User: A leucine on the last helix of the bacterial transcriptional regulator CymR lies amid the site covered by this 75-residue minibinder. Here are the sequences.

Target: MPRLSDKSLLAIAAVVDVALHARGMPVAAKALAARHELPPRHLEPVLQALVHAGVLKGVRGPRGGYELARERRRITVAEVVRVVEAESDEALDSFPPIVRDIVQPAVAEAERAFEAALDAVTVEDLCRSAAQNTLRKGLPEGIDFTI

Starting binder: SSRRERAIRELARFLERRGLADEENAEMFAEILVEYLEQGVNIDRLIDILREYEFFPEEALDALARFLNRLAREL

The two are predicted to dock like this:
């Protein structure tokens, strides 16, 4: 089964964190790292990759940090994953006919479905889901949850 | 309802004016919070959750609690 790398999961979390903490000022990398109890050295390469790809933008200065470079509804999970995964892609030049003609079409179809599922999820969707799921804990337990 | 929509606008304006959220986050949080106020959420527990997840600055939580209690009475 395809699995997202730890780096990809971290990249998604970082983008969501930047979006959720948007208050008209950039999100400092140190604050982001502290919220998630992460060493800054693990986070900085991910943030730089996201800036390079135009998902985030960096703001310099003592009140600097990171902001979304595009609207959260236009940034998908698949896009964020592709940024991180692009740094390690390696491909074979050729395949035997059975791989090319039979195996690759079947695997490619499953991979397209996986990517399509991730592409259907936006940063906006994750922000809303995160807020809803955490705040739902304030509702009375055992009350009618038929939704 | 018109009461729900008014409460959402008022809460979003409160969040923006105090610098607690940009326009987009203010709208999102206001929609969610008003929905949960209508469902009888315990406001003190809600504030504890907001504090734990750091959605808003600590110094703003008392004012937010008072605002939410007022909205709950109007809904």
């Amino acid at each position: 089964m395809p699995r997202l790398s730890d780096k990809s999961l971290l990249a998604i979390a970082a983008v969501v964190d930047v979006a959720l903490h948007a208050r008209g000022m950039p999100v400092a990398a140190k604050a982001l790292a502290a919220r998630h109890e992460l060493p800054p050295r693990h986070l900085e390469p991910v943030l730089q990759a996201l800036v390079h790809a135009g998902v985030l933008k960096g703001v310099r200065g003592p009140r600097g940090g990171y902001e979304l470079a595009r609207e959260r509804r236009r940034i998908t999970v698949a896009e964020v994953v592709r940024v991180v995964e692009a740094e390690s892609d390696e491909a074979l030049d050729s395949f035997p006919p059975i791989v090319r003609d039979i195996v690759q079409p079947a695997v490619a179809e499953a991979e397209r479905a996986f990517e399509a599922a991730l592409d259907a999820v936006t940063v906006e969707d994750l922000c809303r889901s995160a807020a809803q799921n955490t705040l739902r804990k304030g509702l009375p337990e055992g009350i009618d949850f038929t939704i | 309802s018109s009461r729900r929509e008014r409460a959402i606008r008022e809460l979003a304006r409160f969040l923006e004016r105090r610098g607690l959220a940009d326009e987009e986050n203010a709208e999102m949080f206001a929609e969610i919070l008003v929905e949960y106020l209508e469902q009888g959420v315990n406001i003190d527990r809600l504030i504890d959750i907001l504090r734990e997840y750091e959605f808003f600055p600590e110094e703003a939580l008392d004012a937010l609690a008072r605002f939410l209690n007022r909205l709950a009475r109007e809904l």

How do they fit together?

Reply: That leucine is the target's Leu135, on a helix that meets the binder's second and third helices. Nearby, binder Asp22 and Asn25 hydrogen-bond to the target's backbone around Ala22. All structures and outcomes here are computed predictions, not laboratory measurements. Each variant mutates the running best, initially the starting binder, and is compared with it.

User: What does Asp22Asn/Tyr36Val/Leu46Val/Pro57Ala do?

Reply: Predicted affinity is much lower, and the variant has no reliable docked position. In the starting binder, Tyr36 and Leu46 both rest on the target's Leu135. Shortening both may leave it poorly covered, though the two loop mutations could also be responsible.

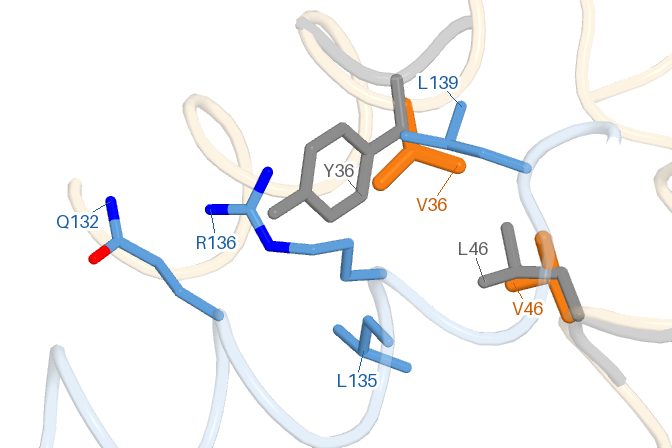
Tyr36Val and Leu46Val, overlaid on the earlier pose near target Gln132, Leu135, Arg136 and Leu139, with old side chains gray, new ones orange and target residues blue. Dashes in these pictures mark polar contacts in a single prediction; the description keeps to bonds found in a majority of the models.

User: And Tyr53His, in the third helix?

Reply: The predicted effect is neutral, so the starting binder stays. Histidine keeps a ring against the target's Thr134 but gives up tyrosine's hydrogen bond to target Lys137, which suggests that bond is dispensable.

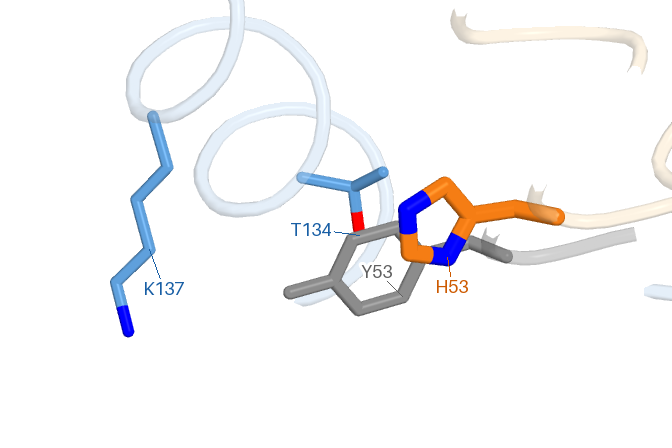
Tyr53His beside target Thr134 and Lys137.

User: How does Leu20Tyr/Asp22Glu/Glu24Lys/Ile32Val fare?

Reply: The predicted effect is strongly negative, with no dependable model of the complex. Binder Glu24 forms a salt bridge with the target's Arg72, which lysine could repel, while valine offers less surface than Ile32 to target Ala131 and Gln132. Neither explanation is tested separately.

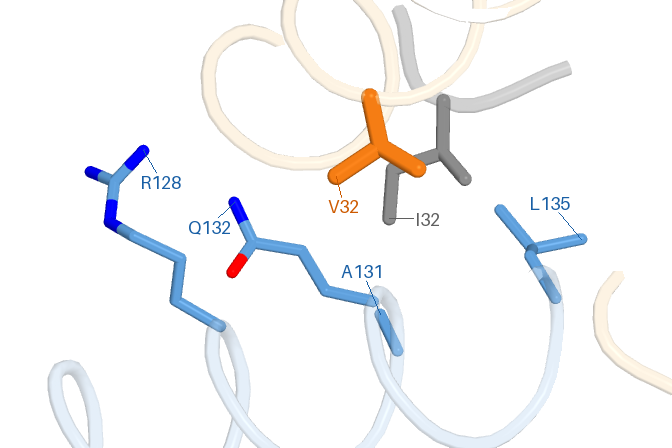
Ile32Val near target Ala131, Gln132 and Leu135.

User: What about Ile49Thr, in the third helix?

Reply: Predicted affinity is lower. Isoleucine spans the target's Thr134, Leu135 and Lys137, whereas threonine keeps only Thr134. Binder Asn42 also loses its backbone hydrogen bond to target Gly138. The smaller side chain probably cannot fill this space.

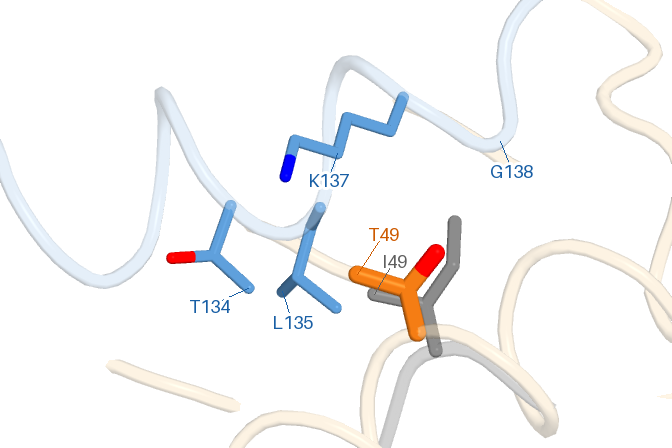
Ile49Thr by target Thr134, Leu135, Lys137 and Gly138.

User: What comes of Gly19Trp/Leu20Tyr/Met28Tyr/Arg45Leu?

Reply: Predicted affinity is far lower, and the binder's placement becomes uncertain. Flexible Met28 lies against the target's Cys127 and Arg128, where a rigid ring might fit badly. Leucine also cannot make Arg45's side-chain type of hydrogen bond to the backbone of target Lys137. Bulk added to the loop is another possible cause.

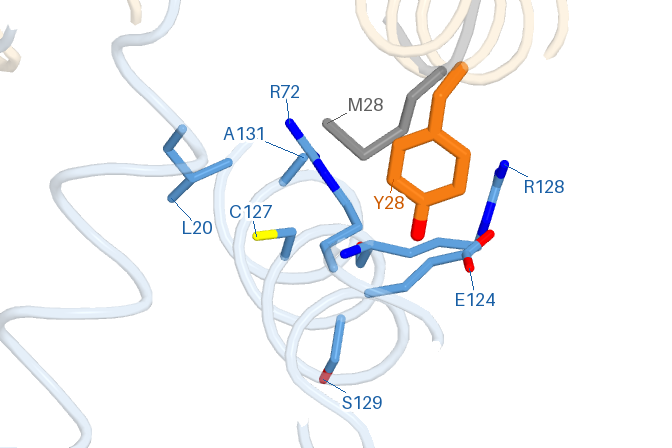
Met28Tyr, overlaid on the earlier pose near target Cys127, Arg128 and Ala131.

User: And Glu54Ala, in the loop after the third helix?

Reply: It has a large negative predicted effect, leaving no trustworthy pose. Glu54's contact in the starting binder is a backbone hydrogen bond to the target's His21, which alanine could also make, so the contacts do not explain the result.

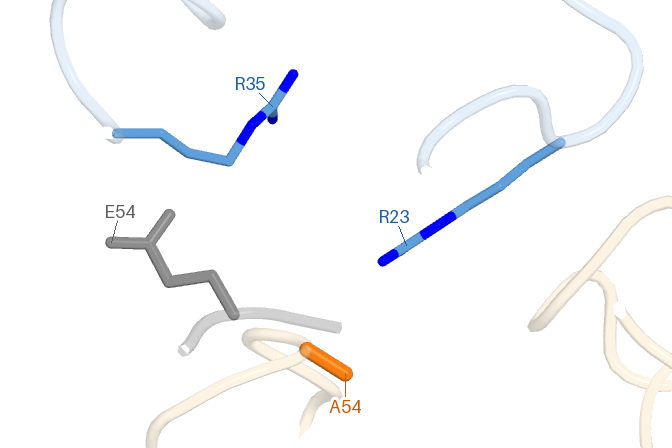
Glu54Ala near target Arg23 and Arg35.

User: What happens with Gly19Ala/Glu24Lys/Phe29Tyr/Phe55His?

Reply: Predicted affinity is sharply lower, and no convincing complex emerges. Binder Phe29 and Phe55 lie against the target's Ala131 and Thr134, respectively, and more polar rings may suit those spots less well. Lysine again replaces the partner of target Arg72. Blame cannot be assigned among them.

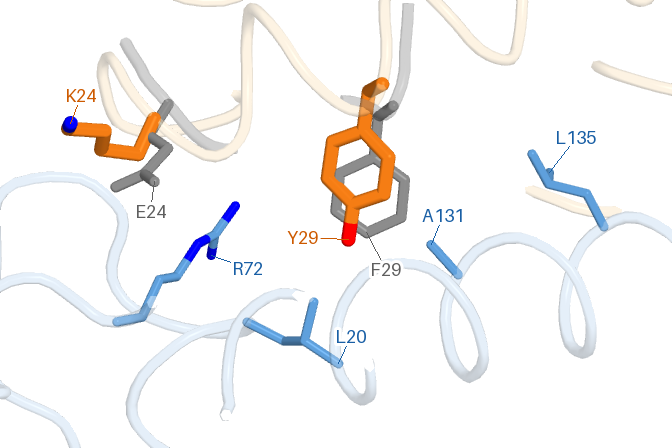
Phe29Tyr and Glu24Lys near target Leu20, Arg72, Ala131 and Leu135.

User: How about Glu31Gly, in the second helix?

Reply: Predicted affinity is about the same, and the running best stands. The salt bridge to the target's Arg128 disappears, and glycine makes no lasting contact. Charge pairs exposed to water often contribute little, which may apply here.

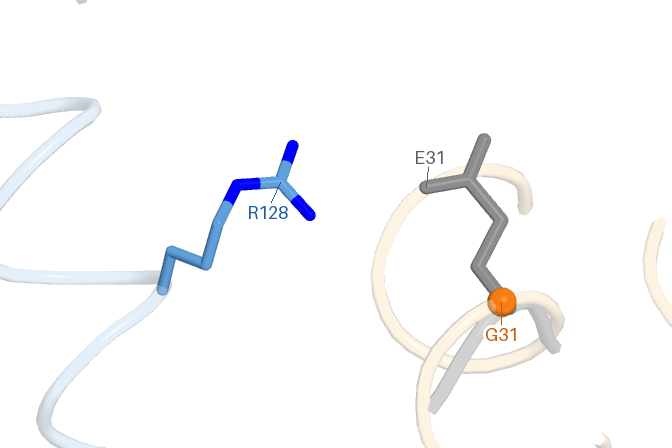
Glu31Gly opposite target Arg128.

User: What does Ile49Val do?

Reply: The predicted effect is strongly negative. Valine touches the target's Leu135 and Gly138 but lets go of Thr134 and Lys137, and binder Ile32 and Tyr36 lose contacts too. Since nonpolar valine also does poorly, length seems a likelier issue than threonine's polarity, though why valine fares worse is unclear.

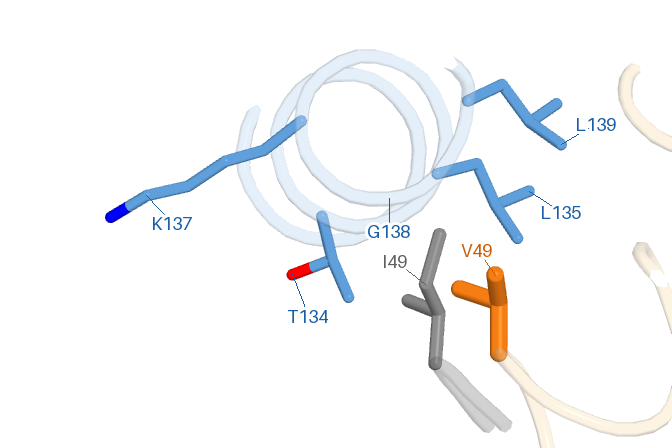
Ile49Val by target Thr134, Leu135, Lys137 and Gly138.

User: And Tyr36Leu, in the second helix?

Reply: Predicted affinity is higher, making this the running best. Leucine drops tyrosine's hydrogen bond to the backbone of target Gln132 but still contacts the target's Leu135, Arg136 and Leu139. Binder Gln39 gains a hydrogen bond to target Arg136, and binder Phe55 reaches target Leu135. A compact aliphatic side chain may let the helices settle together better.

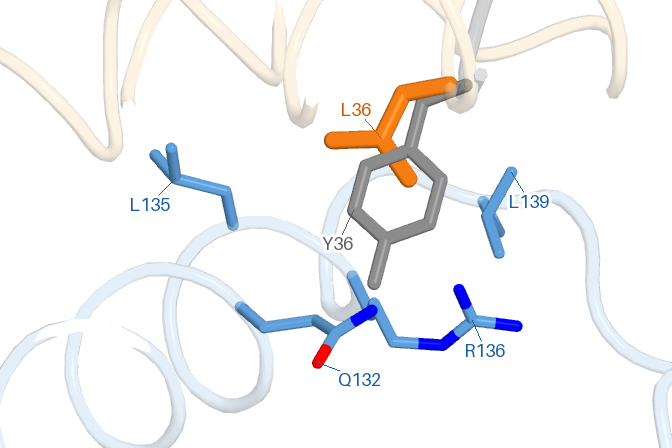
Tyr36Leu among target Gln132, Leu135, Arg136 and Leu139.

User: What does Glu24Ala/Val41Ala/Tyr53His/Ala60Glu do?

Reply: The predicted effect is positive, and all four mutations join Tyr36Leu in the running best. Ala24 gives up the salt bridge to target Arg72 but also removes a negative charge near target Glu124. Ala41 still touches target Leu139, His53 adds a backbone hydrogen bond to target His21, and Glu60 makes no stable contact.

Elsewhere, binder Glu54 gains a salt bridge to target Arg35, and binder Ile32 meets target Leu135. No single mutation can take the credit, and Tyr53His alone is neutral in the starting binder.

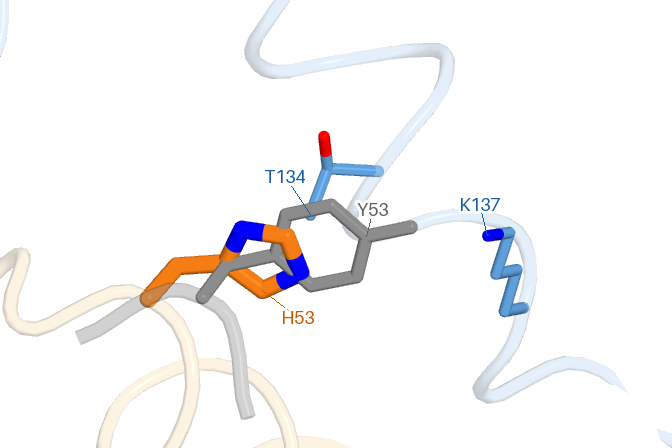
Tyr53His next to target Thr134 and Lys137.

User: How does Ala21Gly/Asp22Tyr/Leu50Ile/Glu54Arg compare?

Reply: Predicted affinity is much lower. Tyr22 loses aspartate's backbone hydrogen bond with the target's Ala22, and binder Asn25 loses its own bond to that residue. Arg54 cannot form the salt bridge to target Arg35, while Ile50 stays on target Leu135. The disrupted polar contacts are plausible causes.

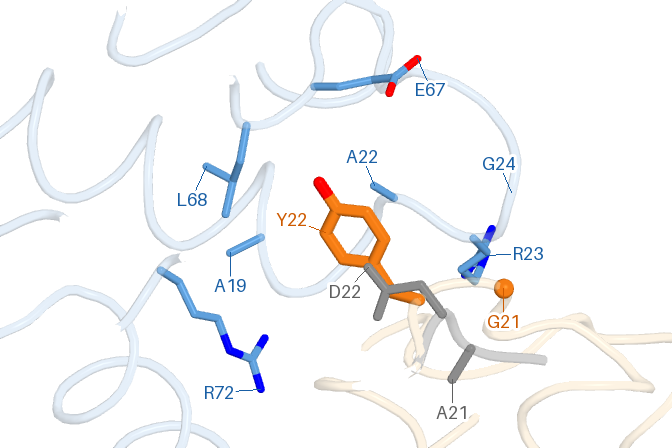
Asp22Tyr and Ala21Gly near target Ala22, Arg23 and Gly24.

User: What about Glu31Leu?

Reply: There is no appreciable predicted effect, and the mutation is not kept. Like glycine, leucine forfeits the salt bridge to target Arg128 without finding another partner, further suggesting that this pair matters little.

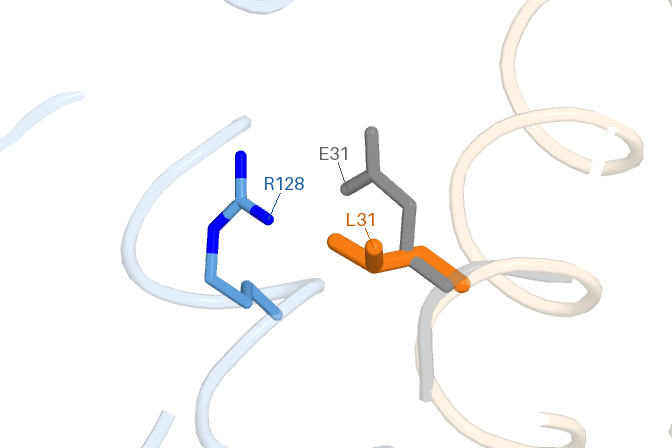
Glu31Leu opposite target Arg128.

User: And Asn42Asp/Leu50Ala/Glu52Lys/Glu74Gln?

Reply: Predicted affinity holds roughly level, so the running best remains. Asp42 preserves the bond to target Gly138, which runs between backbones and needs no particular side chain. Ala50 no longer reaches target Leu135, but binder Phe55 shifts onto it, perhaps compensating. Binder positions 52 and 74 make no persistent contact before or after.

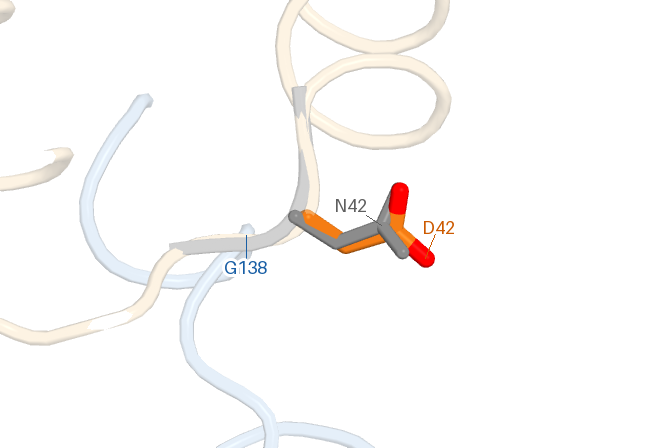
Asn42Asp beside target Gly138.

User: What is the outcome of Leu20Ala/Ala41Gly/Leu46Tyr/Glu54Tyr?

Reply: A large negative effect is predicted. Tyr54 trades the salt bridge to target Arg35 for packing against the target's Leu20, His21 and Thr134. Tyr46 extends from target Leu135 to Gly138, while Gly41 only grazes target Leu139. Binder Phe29, Phe55 and Pro57 lose contacts, so the added rings may be displacing their neighbors.

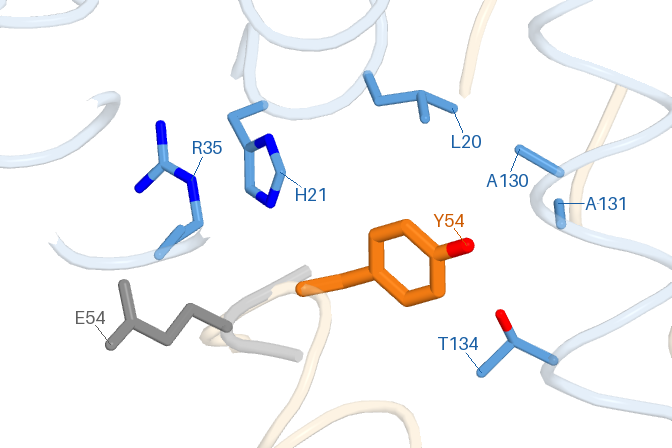
Glu54Tyr near target Leu20, His21, Arg35 and Thr134.

User: How does Ile49Leu fare?

Reply: Predicted affinity is essentially unchanged, and isoleucine stays. Leucine loses the target's Thr134 but keeps both Leu135 and Lys137, a combination neither threonine nor valine manages. This position appears to need a side chain of isoleucine's size more than its exact shape.

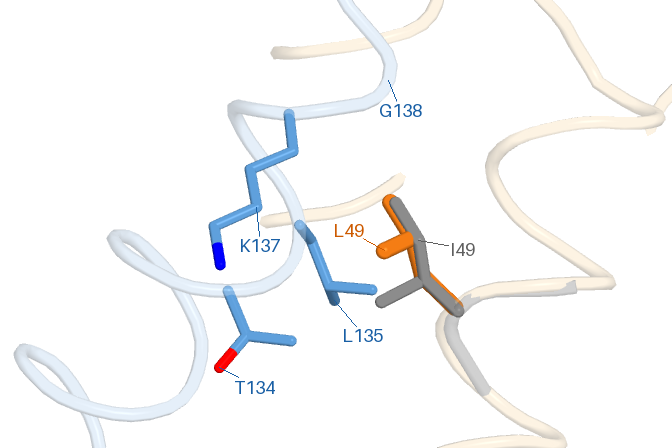
Ile49Leu by target Thr134, Leu135 and Lys137.

User: What follows from Met28Phe/Gln39Glu/Asn42Gln/Glu54Val?

Reply: The predicted effect is negative, and large. Phe28 adds the target's Leu20, Arg72 and Ala131 to methionine's contacts, Glu39 pairs with target Arg136, and Gln42 keeps its backbone bond. However, Val54 loses the salt bridge to target Arg35, and binder Phe29 and Ile32 come away from target Ala131. The new ring may crowd them out, although its effect is not isolated.

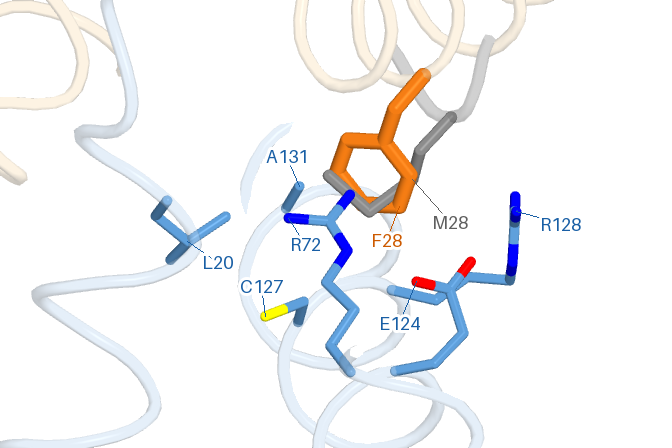
Met28Phe among target Leu20, Arg72, Cys127, Arg128 and Ala131.

User: And Leu36Val?

Reply: The predicted effect is negligible, so leucine is retained. Valine keeps the target's Arg136 and Leu139 but not Leu135, which binder Leu33 now touches. Valine is thus tolerated in this background, and may not be the culprit in the first variant.

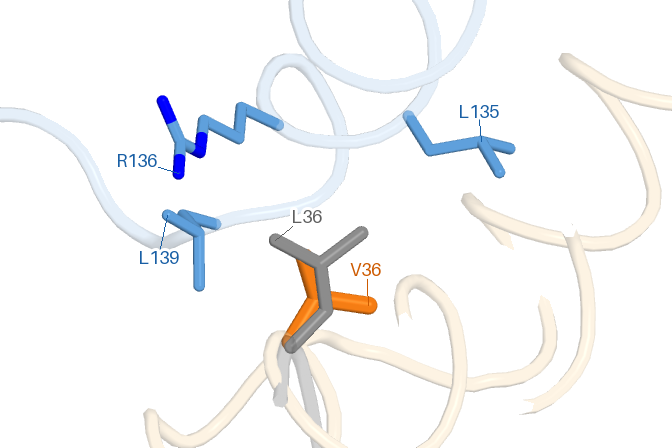
Leu36Val near target Leu135, Arg136 and Leu139.

User: What does Pro57Thr do, in the loop before the fourth helix?

Reply: Predicted affinity is lower. Proline rests against the target's Arg23, while threonine has no steady partner. That arginine gains hydrogen bonds to the binder's backbone, but binder His53 loses its bond to target His21 and binder Glu54 its salt bridge to target Arg35. Proline's rigidity may hold this loop in place.

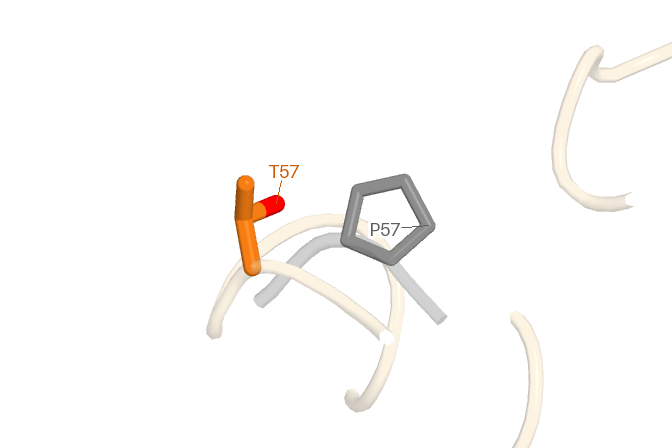
Pro57Thr, with the old binder overlaid on the new pose and no target residue close enough to draw.

User: Which design is best overall?

Reply: The one carrying Glu24Ala/Tyr36Leu/Val41Ala/Tyr53His/Ala60Glu. Its predicted affinity is far higher than the starting binder's, and its interface is modelled with confidence.

Final binder: SSRRERAIRELARFLERRGLADEANAEMFAEILVELLEQGANIDRLIDILREHEFFPEEELDALARFLNRLAREL

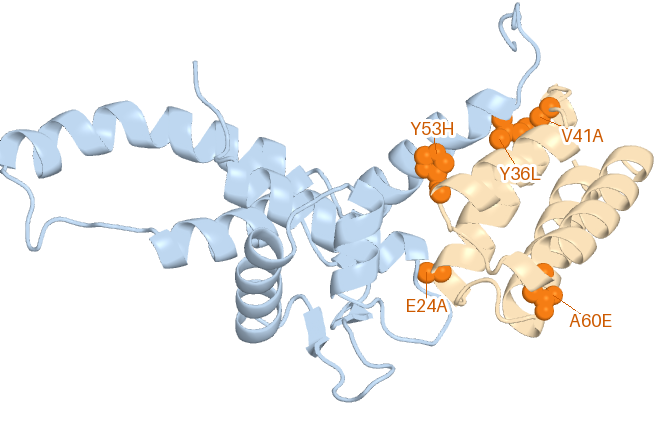
The final complex, with the target pale blue, the binder pale orange and side chains that differ from the start as orange spheres.

User: So what does this target want from a binder?

Reply: The predictions favor a nonpolar surface around the target's Leu135, supplied by binder Phe29, Ile32, Leu36, Leu46, Ile49 and Leu50. The clearest preferences are for isoleucine or leucine at position 49 and an aliphatic side chain over tyrosine at 36.

Around that core, the best design hydrogen-bonds to the target's backbone through binder Asp22, Asn25, Asn42 and His53, and packs Met28 and Phe55 against its surface. The predictions favor keeping binder Pro57, and Glu54 opposite target Arg35, since every variant replacing that glutamate does much worse. Binder position 31 is permissive.

They disfavor shortening binder position 49 to valine or threonine. Aromatic rings at 20, 22, 28 or 46 and lysine at 24 also warrant caution, though these appear only alongside other mutations.